A binder for this bacterial amino acid-binding protein faces a mixed chemical problem. The site combines the edge of a β-strand, whose backbone offers hydrogen bonds, with a largely nonpolar helical face bordered by loops and charged groups. Covering it displaces water from polar and nonpolar atoms alike, and each kind needs a suitable partner.

Target sequence: MKIYQLSVFLENRPGALVEPIRLLAAAEINLDVIVLVDSTEFGILRLIIRDWRCALDLLQSAGCAVNVVELVAVGAVDEPGGLARVLEAIEPAGVNVEYMFGFGRAQGGAAALMLRFDDPDRALAALANAQIDILSIDDLLPQED

Starting binder, a minibinder of 63 residues: EIVVDVFKKNGKLILVVELQKNDKKKLIQIAELMEKFIKDPELKKNPEKMKKLFKEEVEEIEQ

Predicted structure:
Amino acid sequence: MKIYQLSVFLENRPGALVEPIRLLAAAEINLDVIVLVDSTEFGILRLIIRDWRCALDLLQSAGCAVNVVELVAVGAVDEPGGLARVLEAIEPAGVNVEYMFGFGRAQGGAAALMLRFDDPDRALAALANAQIDILSIDDLLPQED
Amino acid sequence: EIVVDVFKKNGKLILVVELQKNDKKKLIQIAELMEKFIKDPELKKNPEKMKKLFKEEVEEIEQ
């Protein structure tokens, strides 16, 4: 029930963002979420991909600096108190939230919140115990034929 | 349907594009657009303006 994100560290040069995307497109790997984090010092491209192992191998073979990050996805957070409920559920476990980001689903579904924890297994246990809606990759990225 | 957001958090500019299933050409066009927008120093000063323009151009790509 973990979501695997690829984090691609971008050089500060023309085409650095487009090159990994072009490689994935040429290999016909579907990309479902693209997050670009840009700062004065560096850029990070965060990708959520169903076939993340194939994508990782492809990008590493091409010389990209890429890490795999384990995320937890939770649903039903766009209602009042939804975020507070998640934070309260994980408090007893003492896990640290490294970062989080949210977005709506492209098909008009409920908003999903992606969270990075220092200890995702402990976080998953705490969230499940509090009956928080934990989303799988199939929940986030419904397959289409 | 595509979902777009642009905002600043902790001094970092964050661009988000949610795609369902896209063909190769549209995906490359969106990536080129993202790079164009983050390289524009005047747009980076105004995330709300960047979000509006980025969303409009992304929607044109999807049409």

Nothing here is measured in a laboratory: every structure and every outcome comes from computational prediction. In the starting model, the binder's second strand pairs with target residues D32 to D38, while its first helix lies across target V18, I21, R22 and A25. Each candidate is made from the running best, initially this design, and compared with it.

## Candidate 1: E35->K

It would seem that E35->K leaves predicted affinity for the target lower. In the binder's first helix, E35 hydrogen-bonds to the backbone of target G15 and rests against G15, L17 and V18, where a loop turns into a helix. The lysine variant has no reliably modelled complex. The start of a helix typically exposes backbone NH groups, which would suit a carboxylate better than an amine.

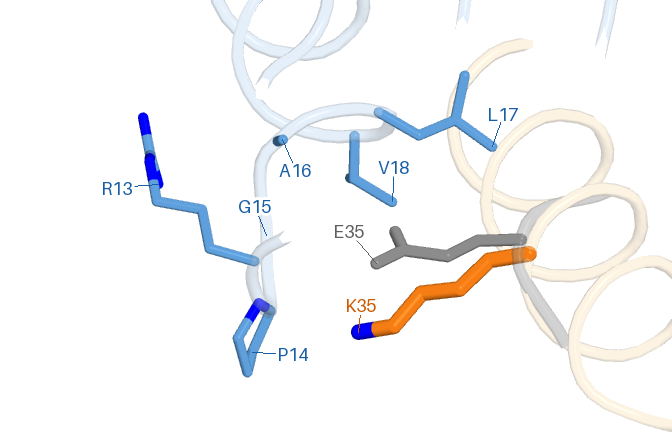
E35->K beside target R13 to V18, with the old side chain gray, the new one orange and target residues blue. Throughout, dashed lines are the polar contacts of just the one model drawn; some don't hold up in repeat predictions, and the text doesn't count them.

## Candidate 2: E18->I, Q20->W and E35->P

Against the running best, E18->I with Q20->W and E35->P is predicted to bind more weakly. Binder E18, on the second strand, touches target V33 and F103 and hydrogen-bonds to the backbone of G104 and A106, while binder Q20, in a loop, bonds to target E144. The mutations remove three polar side chains, and proline may also distort the helix. The binder's placement becomes uncertain, and the loss cannot be apportioned.

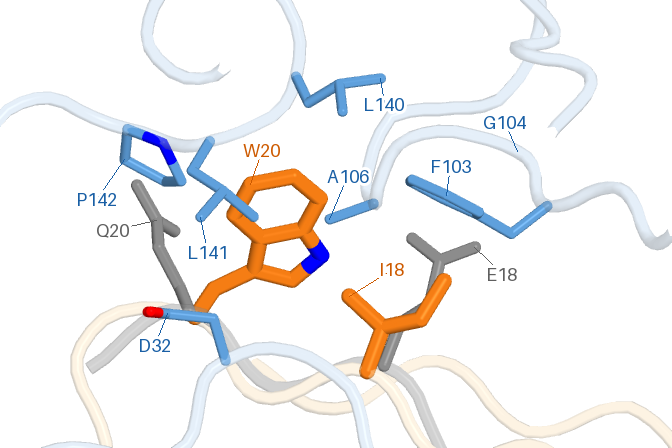
E18->I and Q20->W, with target residues including D32, F103, G104 and A106.

## Candidate 3: E1->G

The E1->G variant is expected to bind about as strongly as the running best. Either residue at the binder's N-terminus only grazes target A106, so this side chain probably contributes little. A hydrogen bond from binder E18 to the A106 backbone disappears without evident cost. The starting design is retained.

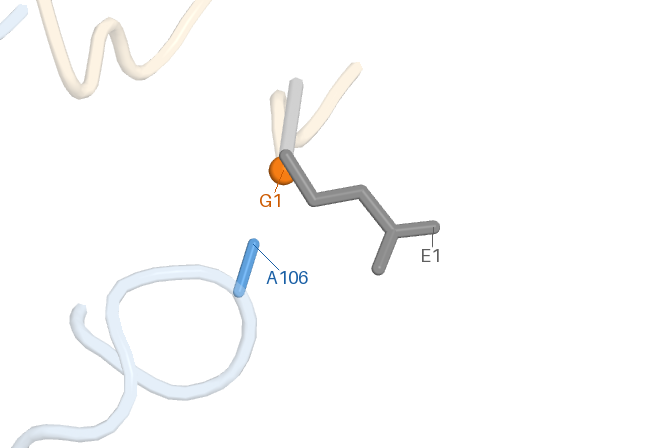
E1->G near target A106.

## Candidate 4: L15->M

In the L15->M variant, the modelled interaction with the target is strengthened. Binder position 15 keeps its backbone hydrogen bond to target L36, and methionine adds packing against that residue, perhaps because its slender, flexible chain reaches where branched leucine does not. Binder E35 also gains hydrogen bonds to the backbone of target L17 and V18. This variant becomes the running best.

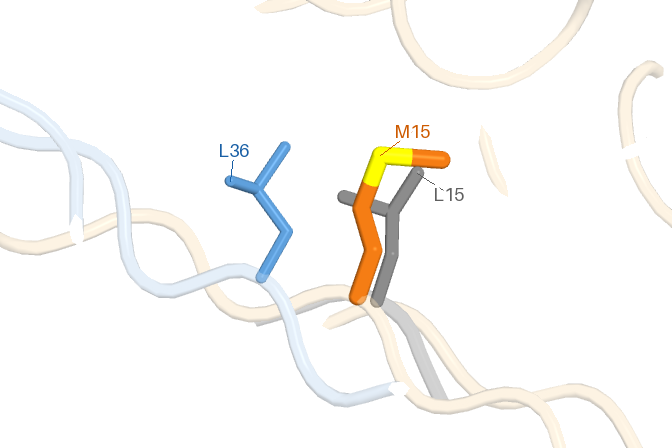
L15->M beside target L36.

## Candidate 5: L19->M and E35->R

It would seem that L19->M with E35->R leaves predicted affinity much lower. Binder L19 pairs with the backbone of target D32 and contacts L31, D32 and I34, while binder E35 now bonds to three backbone sites. No dependable structure emerges for the variant. Arginine's inability to accept those bonds is a likely cause, although the two mutations are not separated here.

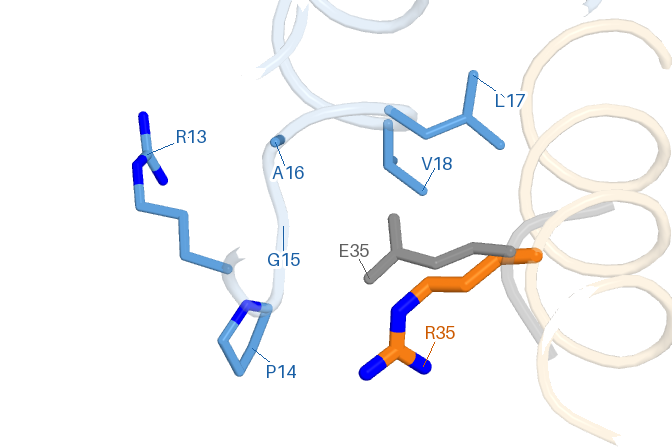
E35->R beside target R13 to V18.

## Candidate 6: V17->E

Compared with the running best, V17->E gives far weaker computed binding. Binder V17 lies midway along the paired strand, its backbone bonded to target I34, and with glutamate the binder finds no clear position on the target. Backbone pairing does not itself require valine, so the likely costs are a poorer strand-forming residue and a charge in nonpolar surroundings.

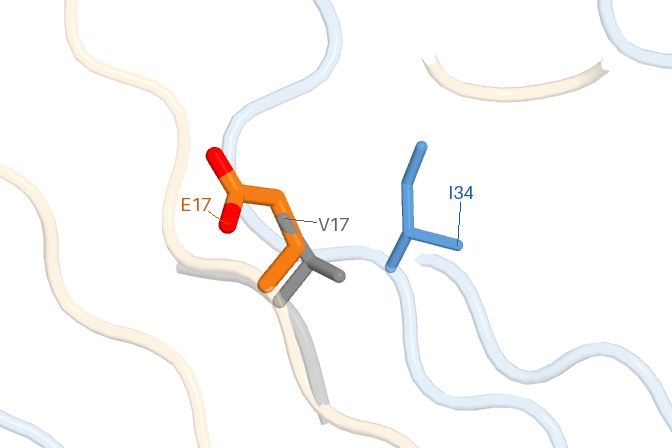
V17->E beside target I34.

## Candidate 7: E35->M

The predicted interaction made by the E35->M variant loses much of its strength against the running best. Methionine roughly matches glutamate in length, but cannot reproduce its hydrogen bonds to target G15, L17 and V18, and the complex is no longer credibly modelled. Since the replacement is neutral, the trouble at this position appears to go beyond positive charge to the loss of the carboxylate itself.

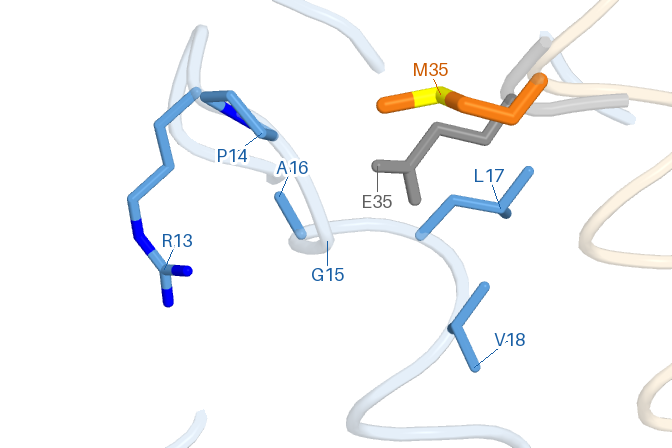
E35->M beside target R13 to V18.

## Candidate 8: A31->Y

In the A31->Y variant, the computed interaction is greatly weakened. Binder A31 points from the first helix onto target V18 and I21, whereas tyrosine yields no trustworthy arrangement of the two proteins. The helices probably approach so closely here that a methyl group fits and an aromatic ring forces them apart.

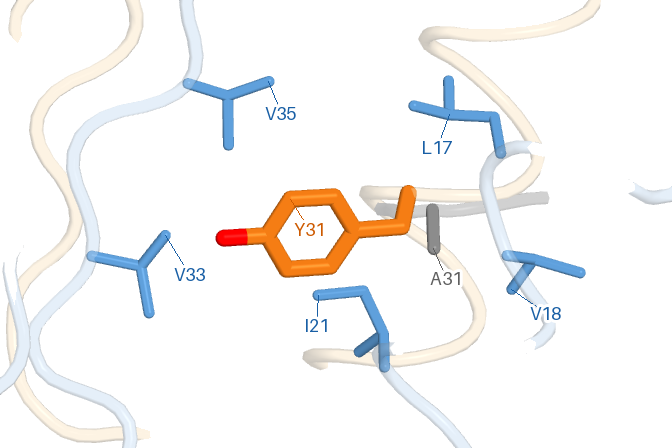
A31->Y among target L17, V18, I21, V33 and V35.

## Candidate 9: L27->V, E32->Y and E35->L

It would seem that L27->V, E32->Y and E35->L together leave predicted affinity far lower. In the binder's first helix, L27 covers target I21, A25 and L31, and E32 touches target V18 and forms a salt bridge with R22. The variant, whose placement is unresolved, shortens the first side chain and removes the carboxylates of both E32 and E35. The last change could suffice, so little follows about the other two.

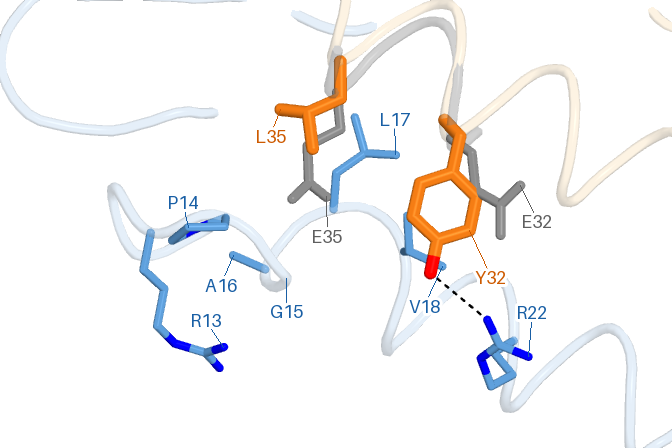
E35->L and E32->Y, with target R13 to V18 and R22.

## Candidate 10: L19->K and E35->F

Set against the running best, L19->K with E35->F is predicted to be far weaker. Lysine replaces a binder leucine that lies against target L31 and I34, and phenylalanine offers no acceptor to the backbone of target G15, L17 and V18. Either mismatch might explain why no convincing complex is obtained.

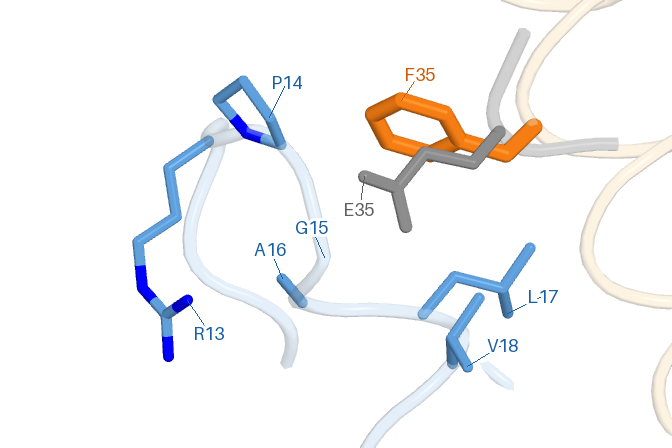
E35->F beside target R13 to V18.

## Candidate 11: L13->F and E35->K

The modelled interaction made by the L13->F and E35->K variant falls well below that of the running best. Binder F13 keeps the backbone bond to target D38, but K35 loses all three hydrogen bonds and touches only target L17. Binder M34 gains a contact with target L36, while binder L19, L27 and I28 lose theirs with target D32, I21 and A25, respectively. This suggests that losing the glutamate unsettles the wider interface, though phenylalanine may contribute.

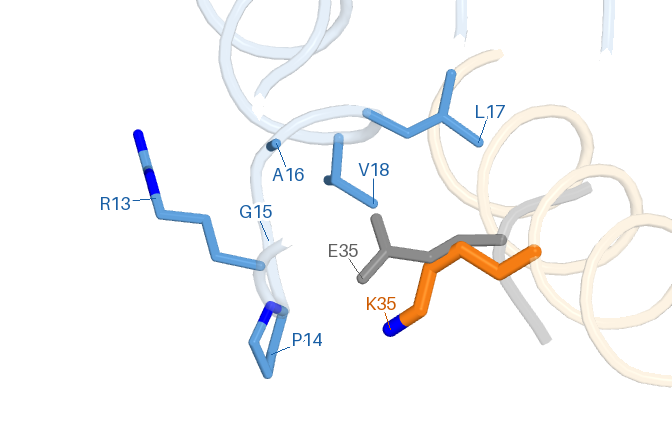
E35->K beside target R13 to V18.

## Candidate 12: M15->W, V17->Y and I28->D

In the variant with M15->W, V17->Y and I28->D, the predicted interaction is severely weakened. Two large rings enter the binder strand opposite target L36 and I34, and aspartate replaces a helical isoleucine that rests on target R22 and A25. The binding geometry is left undetermined. Crowding along the strand and lost helical packing are both plausible causes.

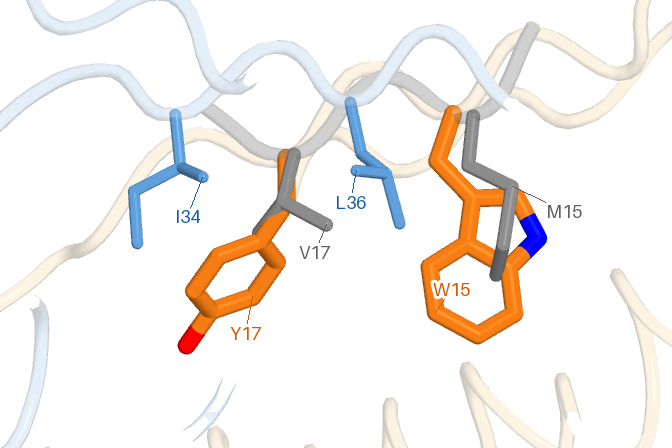
M15->W and V17->Y beside target I34 and L36.

## Candidate 13: M15->Y

It would seem that M15->Y leaves computed affinity lower. Like methionine, tyrosine pairs with the backbone of target L36 and packs against it, so contact alone is insufficient. Two hydrogen bonds to the target backbone vanish elsewhere, from binder N22 to L31 and from binder E35 to L17. The rigid ring may shift the binder slightly where methionine can adapt.

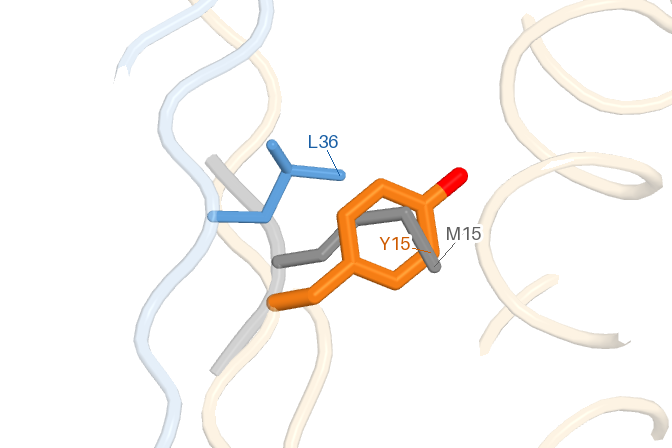
M15->Y beside target L36.

## Candidate 14: L13->I and K24->Q

Relative to the running best, L13->I with K24->Q is predicted to bind more strongly. Binder I13 preserves the backbone bond to target D38. In the first helix, K24 touches only target A25, whereas Q24 contacts target N30 and L31 and hydrogen-bonds to the L31 backbone, taking over a partner that binder N22 gives up. Binder I28 gains target I21, while binder I14 and L19 lose contact with target V37 and D32, respectively. The new amide and isoleucine's preference for strands may both help, but neither is tested alone. Both mutations are carried forward.

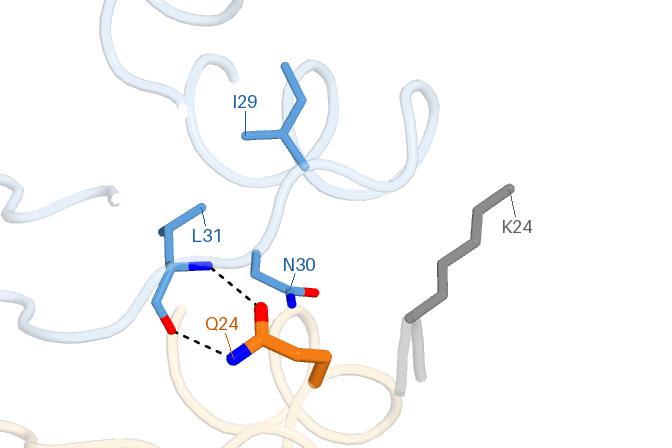
K24->Q beside target I29, N30 and L31, with the old binder superimposed on the new pose.

## Candidate 15: E35->R

The interaction made by the E35->R variant is expected to be far weaker than that of the running best. Here binder E35 bonds to the backbone of target G15 and V18, and arginine leaves the complex poorly defined. Made alone, this mutation supports the inference that a positively charged donor cannot substitute for the carboxylate.

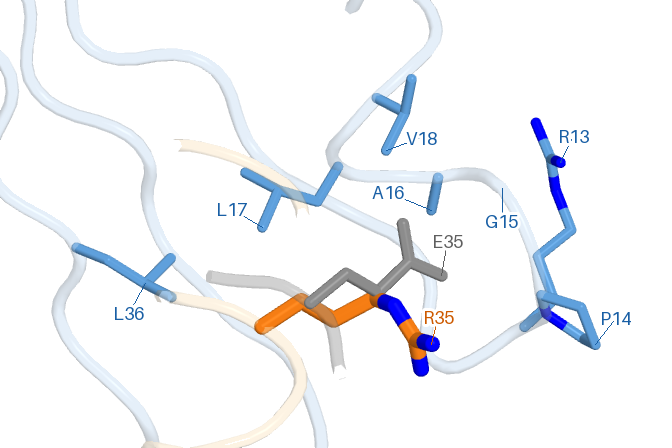
E35->R with target R13 to V18 and L36.

## Candidate 16: E18->Q, I28->V and K55->Q

In the variant with E18->Q, I28->V and K55->Q, the modelled interaction is strengthened. Binder Q18 lies against target F103 and R105, without glutamate's hydrogen bonds to the backbone of G104, R105 and A106. Binder V28 retains target R22 but loses I21 and A25, and position 55, in the third helix, has no persistent target contact with either residue. Binder V3 loses target A106, while binder E35 regains its bond to target L17. These mostly reduced contacts do not readily explain the gain, and no single mutation can be credited. All three are kept.

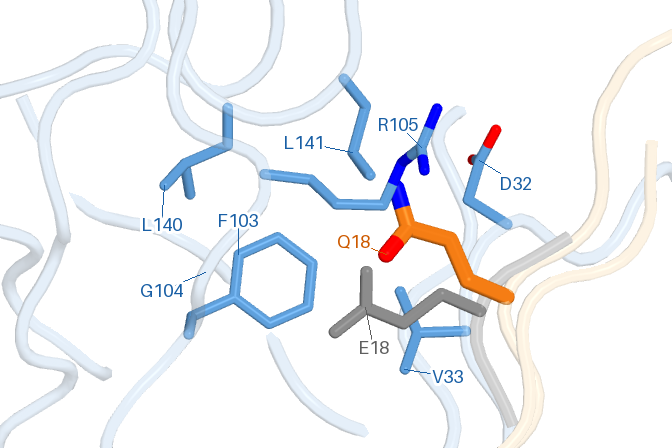
E18->Q with target residues including D32, V33, F103, G104 and R105.

## What the predictions favor

The best design overall carries L13->I, L15->M, E18->Q, K24->Q, I28->V and K55->Q. Its interface is confidently modelled, and it is predicted to bind far more strongly than the starting design.

Final binder: EIVVDVFKKNGKIIMVVQLQKNDQKKLVQIAELMEKFIKDPELKKNPEKMKKLFQEEVEEIEQ

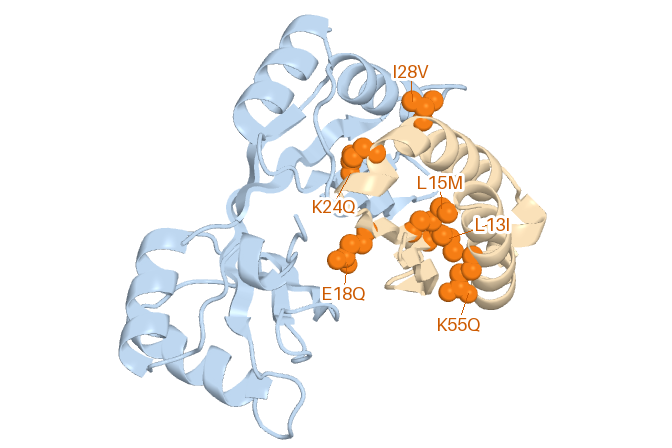
The final complex, with the target pale blue, the binder pale orange and side chains that differ from the start as orange spheres.

The predictions favor, above all, glutamate at binder position 35, accepting hydrogen bonds from the backbone of target G15, L17 and V18. They also favor a strand pairing binder positions 13, 15, 17 and 19 with target D38, L36, I34 and D32, with flexible methionine at 15, valine at 17 and aliphatic residues at 13 and 19. The binder's helix is best served by a small residue at 31, against target V18 and I21.

Less directly tested features of the best model are binder Q24 bonding to the target L31 backbone, Q18 against target F103, nonpolar packing by binder L27, M34 and I38, and salt bridges from binder E32 and K44 to target R22 and D38, respectively. The changes to avoid, on these predictions, are a basic or nonpolar residue at binder position 35, a negative charge at 17, and a bulky ring at 31 or, less severely, at 15.